# Binding a helix and a strand edge on Cystatin J

The cystatin domain of Cystatin J, from the jellyfish Cyanea capillata, poses a double chemical problem. An exposed strand edge offers backbone groups that need hydrogen-bond partners, while the adjacent helix mixes nonpolar patches with charges. A binder has to suit both surfaces at once.

Target sequence: DEILLTGVEFAVDKYNSDTNSRLIATNVISATVQVVAGFKYNALIELRPRLCVQDPKTKIATCPLRMNLPTKCSF

Starting minibinder, 86 residues: SLFLQVDLVIDPIRATKKGVTYLATLSYRVFEAGEDPGEPPVLVDTFTVTFIMTVSAADAAGFTRKARRRFRKELRRKLAKAFAAQ

Folding the sequences together gives this model.
């Protein structure tokens, strides 16, 4: 769900900023949603360091896409 | 390895002619699993932020892709604002 992904993106960004890290979400281990009068989401997600390759000639780093979450999540 | 547990609760607390007001809480916890089998995970960080957000009735329904996109945009904005206020 896009709403859950928004929360996950924020949490990863916040943690990376606080710890000066470059982690990405690589796997959604579990996720639940309850849709009654609102939304209740819970997710457990694996984080891995982003692999970055620096071009030594230009000093520009190339990093993989930030998130490899599956396109279909069970809710 | 590191694991992230996210809880996001968005409860409608008021509906008015201006729209729907939600009480939103985002919490996360970050755990580090030990390298050895059987070691319990170690909590390395936690964070919680709570805020309110009000959206139009059309956006609150979230029936269209456009309404969901606007809801998500407002959520992102409120999260960033709530964090900056800390």
């Amino acid at each position: 769900d896009e709403i859950l992904l928004t929360g996950v993106e924020f949490a990863v960004d916040k943690y990376n900023s606080d710890t000066n890290s470059r982690l990405i979400a690589t796997n959604v281990i579990s996720a639940t949603v309850q849709v009654v009068a609102g939304f209740k989401y819970n997710a457990l997600i694996e984080l891995r360091p982003r692999l970055c390759v620096q071009d030594p000639k230009t000093k520009i780093a190339t990093c993989p896409l930030r998130m490899n979450l599956p396109t279909k999540c069970s809710f | 390895s590191l694991f992230l547990q996210v809880d996001l609760v968005i409860d409608p607390i008021r509906a008015t002619k201006k729209g729907v007001t939600y009480l939103a809480t985002l919490s996360y916890r970050v755990f580090e699993a030990g390298e050895d089998p059987g070691e319990p995970p170690v909590l390395v960080d936690t964070f919680t932020v709570t805020f309110i957000m009000t959206v139009s009735a059309a956006d609150a329904a979230g029936f269209t892709r456009k309404a969901r996109r606007r809801f998500r945009k407002e959520l992102r904005r409120k999260l960033a604002k709530a964090f900056a206020a800390q």

All structures and binding outcomes here were computed, not measured. Each candidate was made from the baseline, the best design up to that point.

## 1. Val30Ile

The Val30Ile variant was predicted to bind neither more strongly nor more weakly than the starting design, which remained the baseline. On the binder's second strand, valine and isoleucine both rested against target Tyr15, so the extra carbon found no new partner.

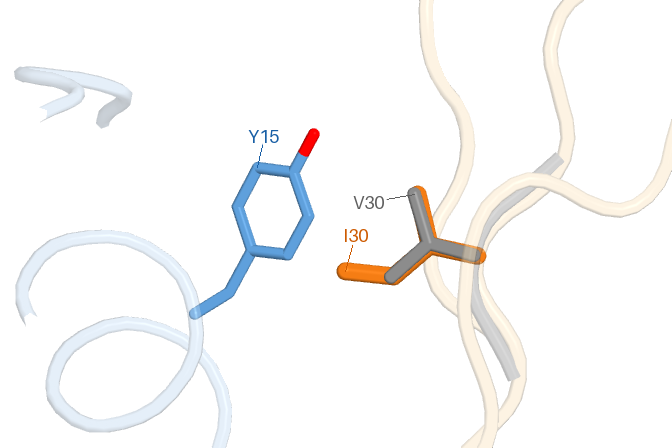
Val30Ile beside target Tyr15, with the old side chain gray, the new one orange and the target blue. Dashes in these pictures mark polar contacts in a single prediction; the description keeps to bonds found in a majority of the models.

## 2. Pro12Trp/Phe47Trp/Arg76Tyr

The Pro12Trp/Phe47Trp/Arg76Tyr complex was modelled as about as tight as the baseline and was not kept. Binder Trp12 gained a backbone hydrogen bond to target Ala37, and Trp47 exchanged contact with target Phe10 for a hydrogen bond to Asp18. Binder Tyr76 lost arginine's salt bridge to target Glu9 but lay along the helix and hydrogen-bonded to Asp13. Gains and losses may have cancelled.

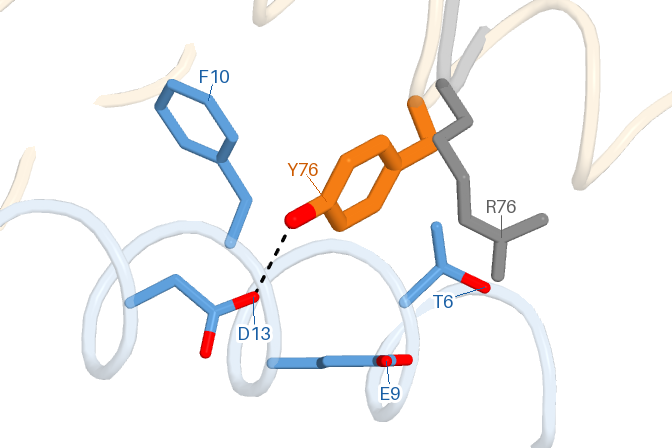
Arg76Tyr with target Thr6, Glu9, Phe10 and Asp13.

## 3. Leu4Trp/Ile10Leu/Phe83Met

With Leu4Trp/Ile10Leu/Phe83Met, predicted engagement faded sharply, and the baseline stayed. The variant could not be placed reliably, leaving its contacts unknown. Binder Leu4 had sat between helix and strand, among target Ala11, Ile45 and Leu47. Tryptophan may have been too bulky there, although that mutation was never tested alone.

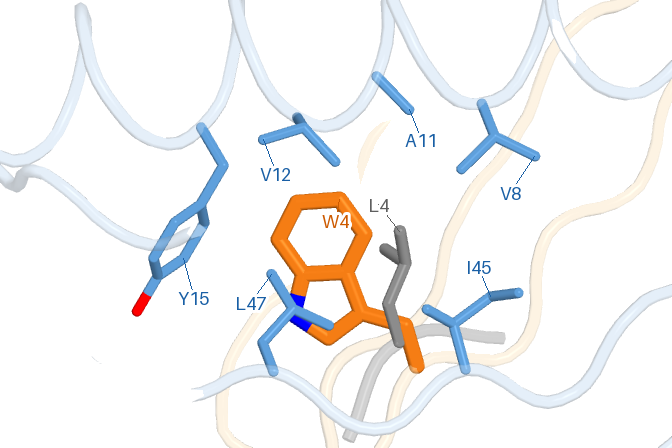
Leu4Trp with target Val8, Ala11, Val12, Tyr15, Ile45 and Leu47.

## 4. Gln5Leu

Gln5Leu on the binder left computed binding flat and was not retained. This first-strand glutamine had only grazed target Asn42, Ala43 and Leu44. Leucine settled against Leu44, a reasonable nonpolar pairing that brought no evident benefit.

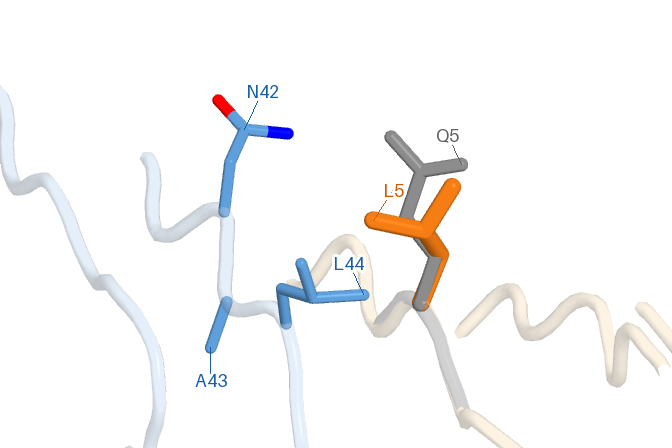
Gln5Leu with target Asn42, Ala43 and Leu44.

## 5. Pro12Ile

The Pro12Ile variant was predicted to be neither stronger nor weaker, so the baseline stood. Unlike proline, isoleucine has a backbone NH, and it formed a backbone hydrogen bond with target Ala37 while still touching Ala37 and Gly38. An added bond to this loop apparently mattered little.

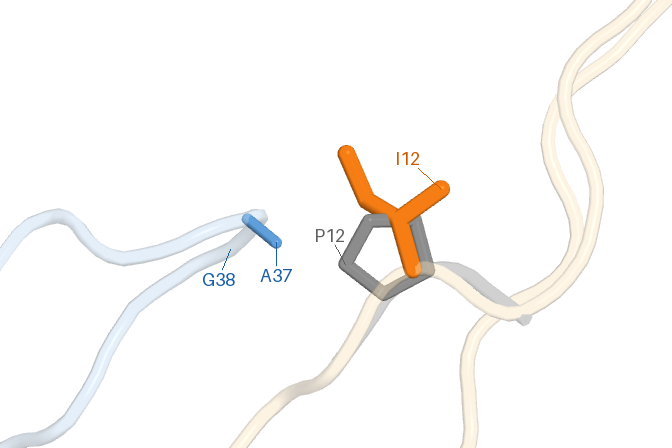
Pro12Ile with target Ala37 and Gly38.

## 6. Val6Tyr/Tyr28Glu/Val30Met

The Val6Tyr/Tyr28Glu/Val30Met complex was modelled as less tight and was dropped. Binder Tyr6 reached target Leu4, Gly7 and Val8, and Met30 added target Leu47. However, binder Tyr28 had covered target Ala11 and Lys14, whereas glutamate scarcely reached Ala11. Losing that aromatic cover could explain the decline, as could crowding by Tyr6.

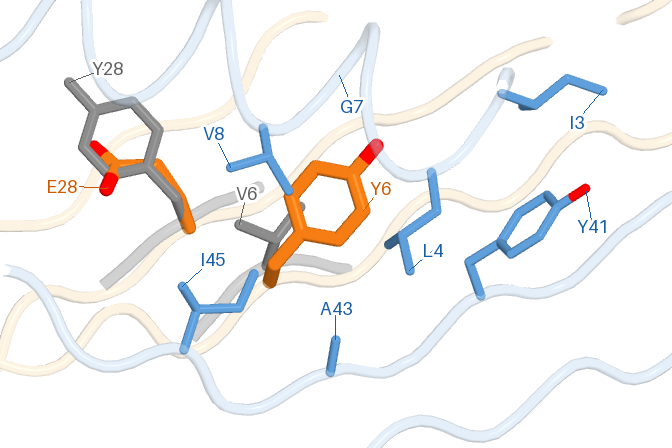
Val6Tyr and Tyr28Glu with target Ile3, Leu4, Gly7, Val8, Tyr41, Ala43 and Ile45.

## 7. Phe3Leu/Leu4Ile/Gln5Glu

With Phe3Leu/Leu4Ile/Gln5Glu, predicted engagement intensified slightly, and this candidate became the baseline. Along the binder's first strand, Leu3 kept target Glu46 but lost Ile29, Ile4 preserved leucine's contacts, and Glu5 gained a hydrogen bond to target Asn42. Binder Val6 also met target Ala11. A carboxylate suits asparagine's amide, but no single mutation could be credited.

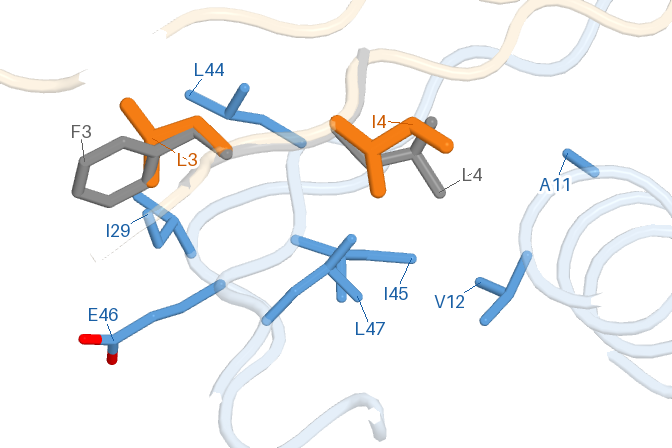
Leu4Ile and Phe3Leu with target Ala11, Val12, Ile29, Leu44, Ile45, Glu46 and Leu47.

## 8. Ile4Leu/Pro12Arg/Val30Ile

Ile4Leu/Pro12Arg/Val30Ile left computed binding level and the baseline unchanged. Binder Leu4 kept its backbone bond to target Ile45 but lost the packing against it. Arg12 bonded to the backbone of target Ala37, and Ile30 stayed on target Tyr15. The result echoed the neutral changes in candidates 1 and 5.

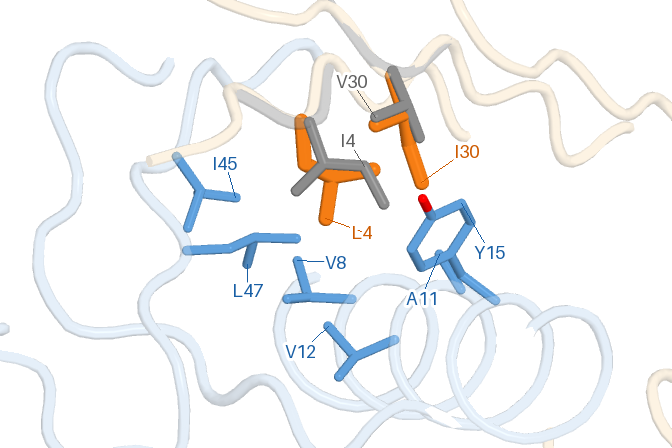
Ile4Leu and Val30Ile with target Val8, Ala11, Val12, Tyr15, Ile45 and Leu47.

## 9. Ser1Asn/Tyr28Glu/Arg76Asn

The Ser1Asn/Tyr28Glu/Arg76Asn variant was predicted to be a far weaker binder and was discarded. No dependable bound arrangement emerged. In the baseline, binder Ser1 hardly met the target, but Tyr28 covered target Ala11, Lys14 and Tyr15, and Arg76 formed a salt bridge with target Glu9. Removing both holds on the helix probably caused the loss.

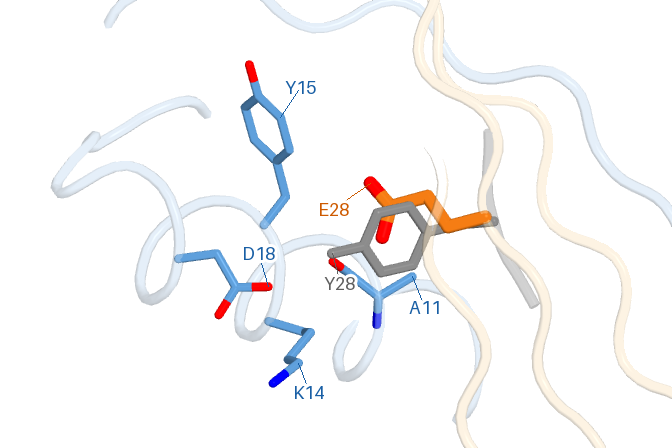
Tyr28Glu with target Ala11, Lys14, Tyr15 and Asp18.

## 10. Val30Tyr

The Val30Tyr complex was modelled as less tight than the baseline and was set aside. Tyrosine still touched target Tyr15 and added a hydrogen bond to the Ala11 backbone. Yet binder Val6 lost target Val8 and Ala11, and binder Asp7 lost its bond to Asn42. Since isoleucine had been tolerated, the larger ring may have disturbed the neighbouring fit.

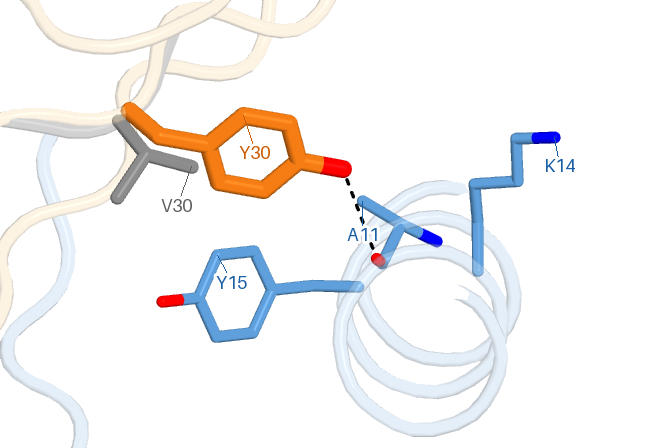
Val30Tyr with target Ala11, Lys14 and Tyr15.

## 11. Ile10Phe

With Ile10Phe, expected engagement rose slightly, and the mutation was carried forward. In the baseline, this first-strand isoleucine offered only a backbone hydrogen bond to target Phe39. Phenylalanine kept it and nestled against target Ile3, Phe39 and Tyr41, a nonpolar, largely aromatic patch that plausibly suited a broad ring.

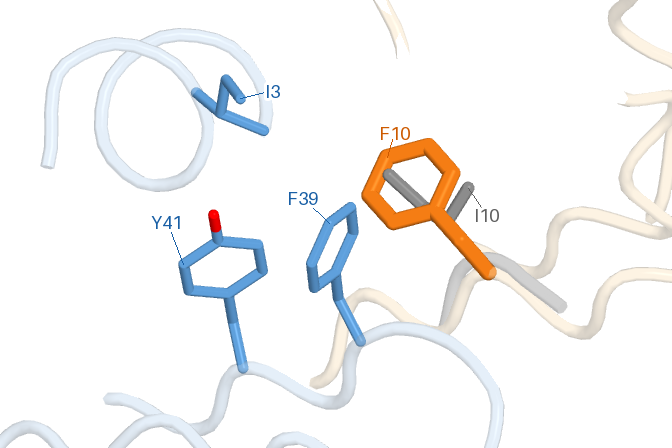
Ile10Phe with target Ile3, Phe39 and Tyr41.

## 12. Phe10Leu

Phe10Leu on the binder sent predicted binding down, so phenylalanine stayed. Leucine retained the backbone bond and packing with target Phe39 but missed Ile3 and Tyr41. Together with the isoleucine comparison, this suggested that the ring's reach and shape mattered beyond hydrophobicity.

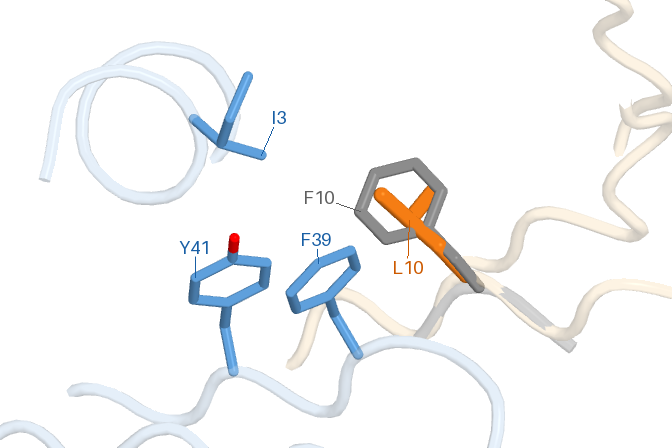
Binder Phe10Leu with target Ile3, Phe39 and Tyr41.

## 13. Phe83Ile

The Phe83Ile variant was predicted to be the stronger binder and became the baseline. From the binder's second helix, both side chains touched target Phe10 and Lys14. Elsewhere, binder Tyr22 gained contact with target Phe39. The smaller residue may have let the binder settle better, but the local contacts did not explain the gain.

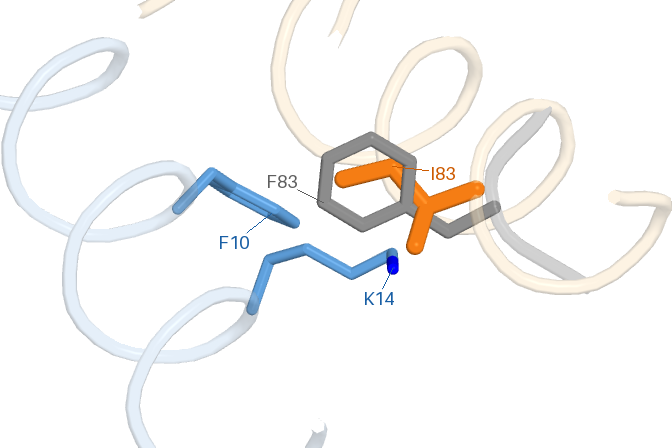
Phe83Ile with target Phe10 and Lys14.

## 14. Leu2Tyr/Val44Ile/Leu75Tyr

The Leu2Tyr/Val44Ile/Leu75Tyr complex was modelled as about equally tight and was not adopted. Binder Tyr2 moved its packing from target Tyr15 to Leu23 and Leu47, while Ile44 merely brushed Tyr15. Binder Tyr75 added packing on target Ile3 and hydrogen bonds to the Ile3 and Gly7 backbone. Losses elsewhere, including binder Phe10's contact with target Tyr41, may have offset these gains.

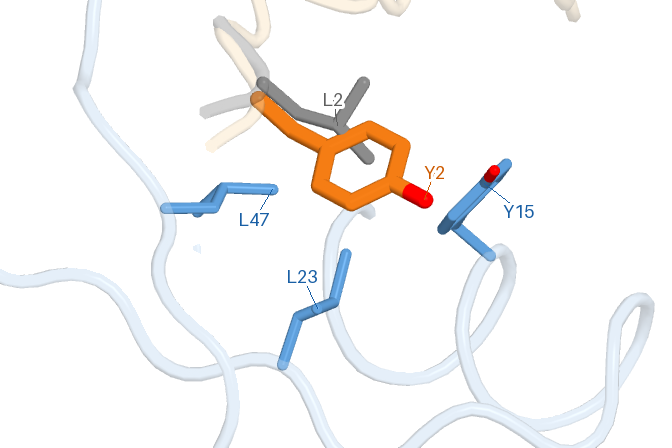
Leu2Tyr with target Tyr15, Leu23 and Leu47.

## 15. Asp45Met/Phe47Gln/Leu75Asn

With Asp45Met/Phe47Gln/Leu75Asn, predicted engagement fell steeply, and the baseline held. Binder Met45 added contact with target Thr19. Gln47 replaced aromatic packing on target Lys14 with hydrogen bonds to Lys14 and Asp18, and Asn75 left target Thr6 for Phe10 and Asp13. Exposed hydrogen bonds compete with water, so they may have been poor replacements for nonpolar packing, though the mutations were not separated.

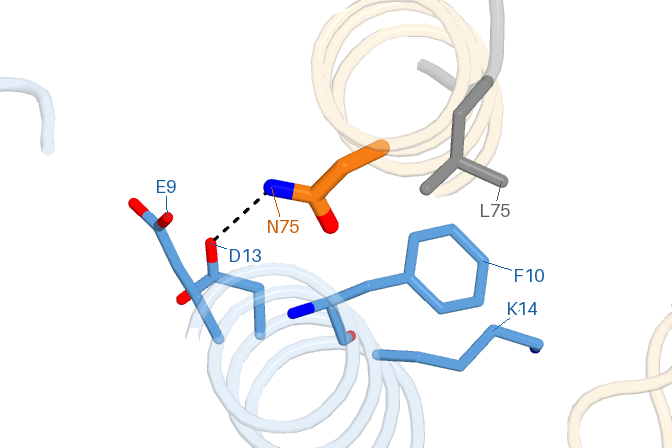
Leu75Asn with target Glu9, Phe10, Asp13 and Lys14, the old binder overlaid on the new pose.

## 16. Pro12Arg/Asp45Asn/Leu75Tyr

Pro12Arg/Asp45Asn/Leu75Tyr sent computed binding up and became the baseline. Binder Arg12 bonded to the backbone of target Ala37, Tyr75 spanned target Ile3 and Thr6, and binder Leu8 gained target Leu4 and Gly7. Binder Asn45 stayed on target Tyr15 while shedding a charge that had lain near target Asp18 in the starting design. Reduced repulsion may have helped, but credit remained unresolved, since Arg12 and Tyr75 had each appeared in neutral combinations.

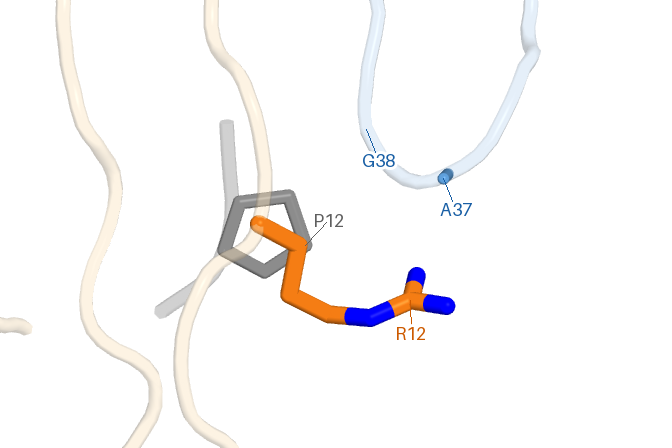
Pro12Arg with target Ala37 and Gly38.

## What this target wants from a binder

Candidate 16 was the best overall, predicted to bind far better than the start. It carried Phe3Leu/Leu4Ile/Gln5Glu/Ile10Phe/Pro12Arg/Asp45Asn/Leu75Tyr/Phe83Ile.

Final sequence: SLLIEVDLVFDRIRATKKGVTYLATLSYRVFEAGEDPGEPPVLVNTFTVTFIMTVSAADAAGFTRKARRRFRKEYRRKLAKAIAAQ

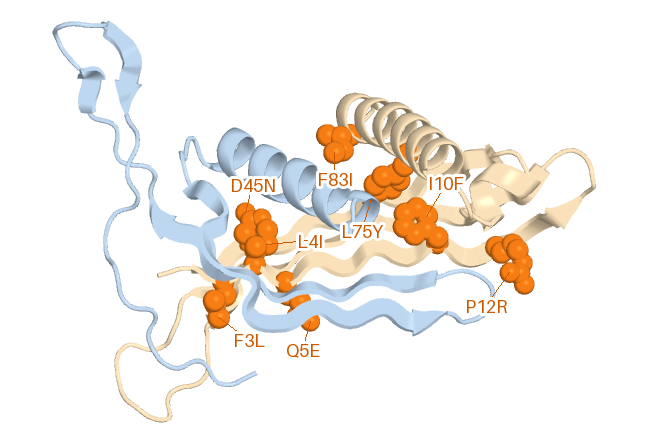
The final complex, with the target pale blue, the binder pale orange and side chains that differ from the start as orange spheres.

The predictions favored a first strand whose positions 2, 4, 6, 8 and 10 paired with the backbone of target Leu47, Ile45, Ala43, Tyr41 and Phe39. Along that binder strand, they favored leucine or isoleucine at 4 and phenylalanine at 10, while positions 5 and 12 tolerated varied chemistry.

Against the target helix, the favored binder carried aromatic rings at 28 and 47, valine or isoleucine at 30, leucine or tyrosine at 75, and isoleucine at 83. Its Arg72 and Arg76 paired with target Glu2 and Glu9, and position 45 was neutral.

The predictions argued against tyrosine at binder position 30 and leucine at 10. Less certainly, because these came in combinations, they disfavored bulky rings at 4 and 6, glutamate at 28, and polar amides at 47, 75 and 76. Overall, they favored well-fitted nonpolar side chains more consistently than added hydrogen bonds.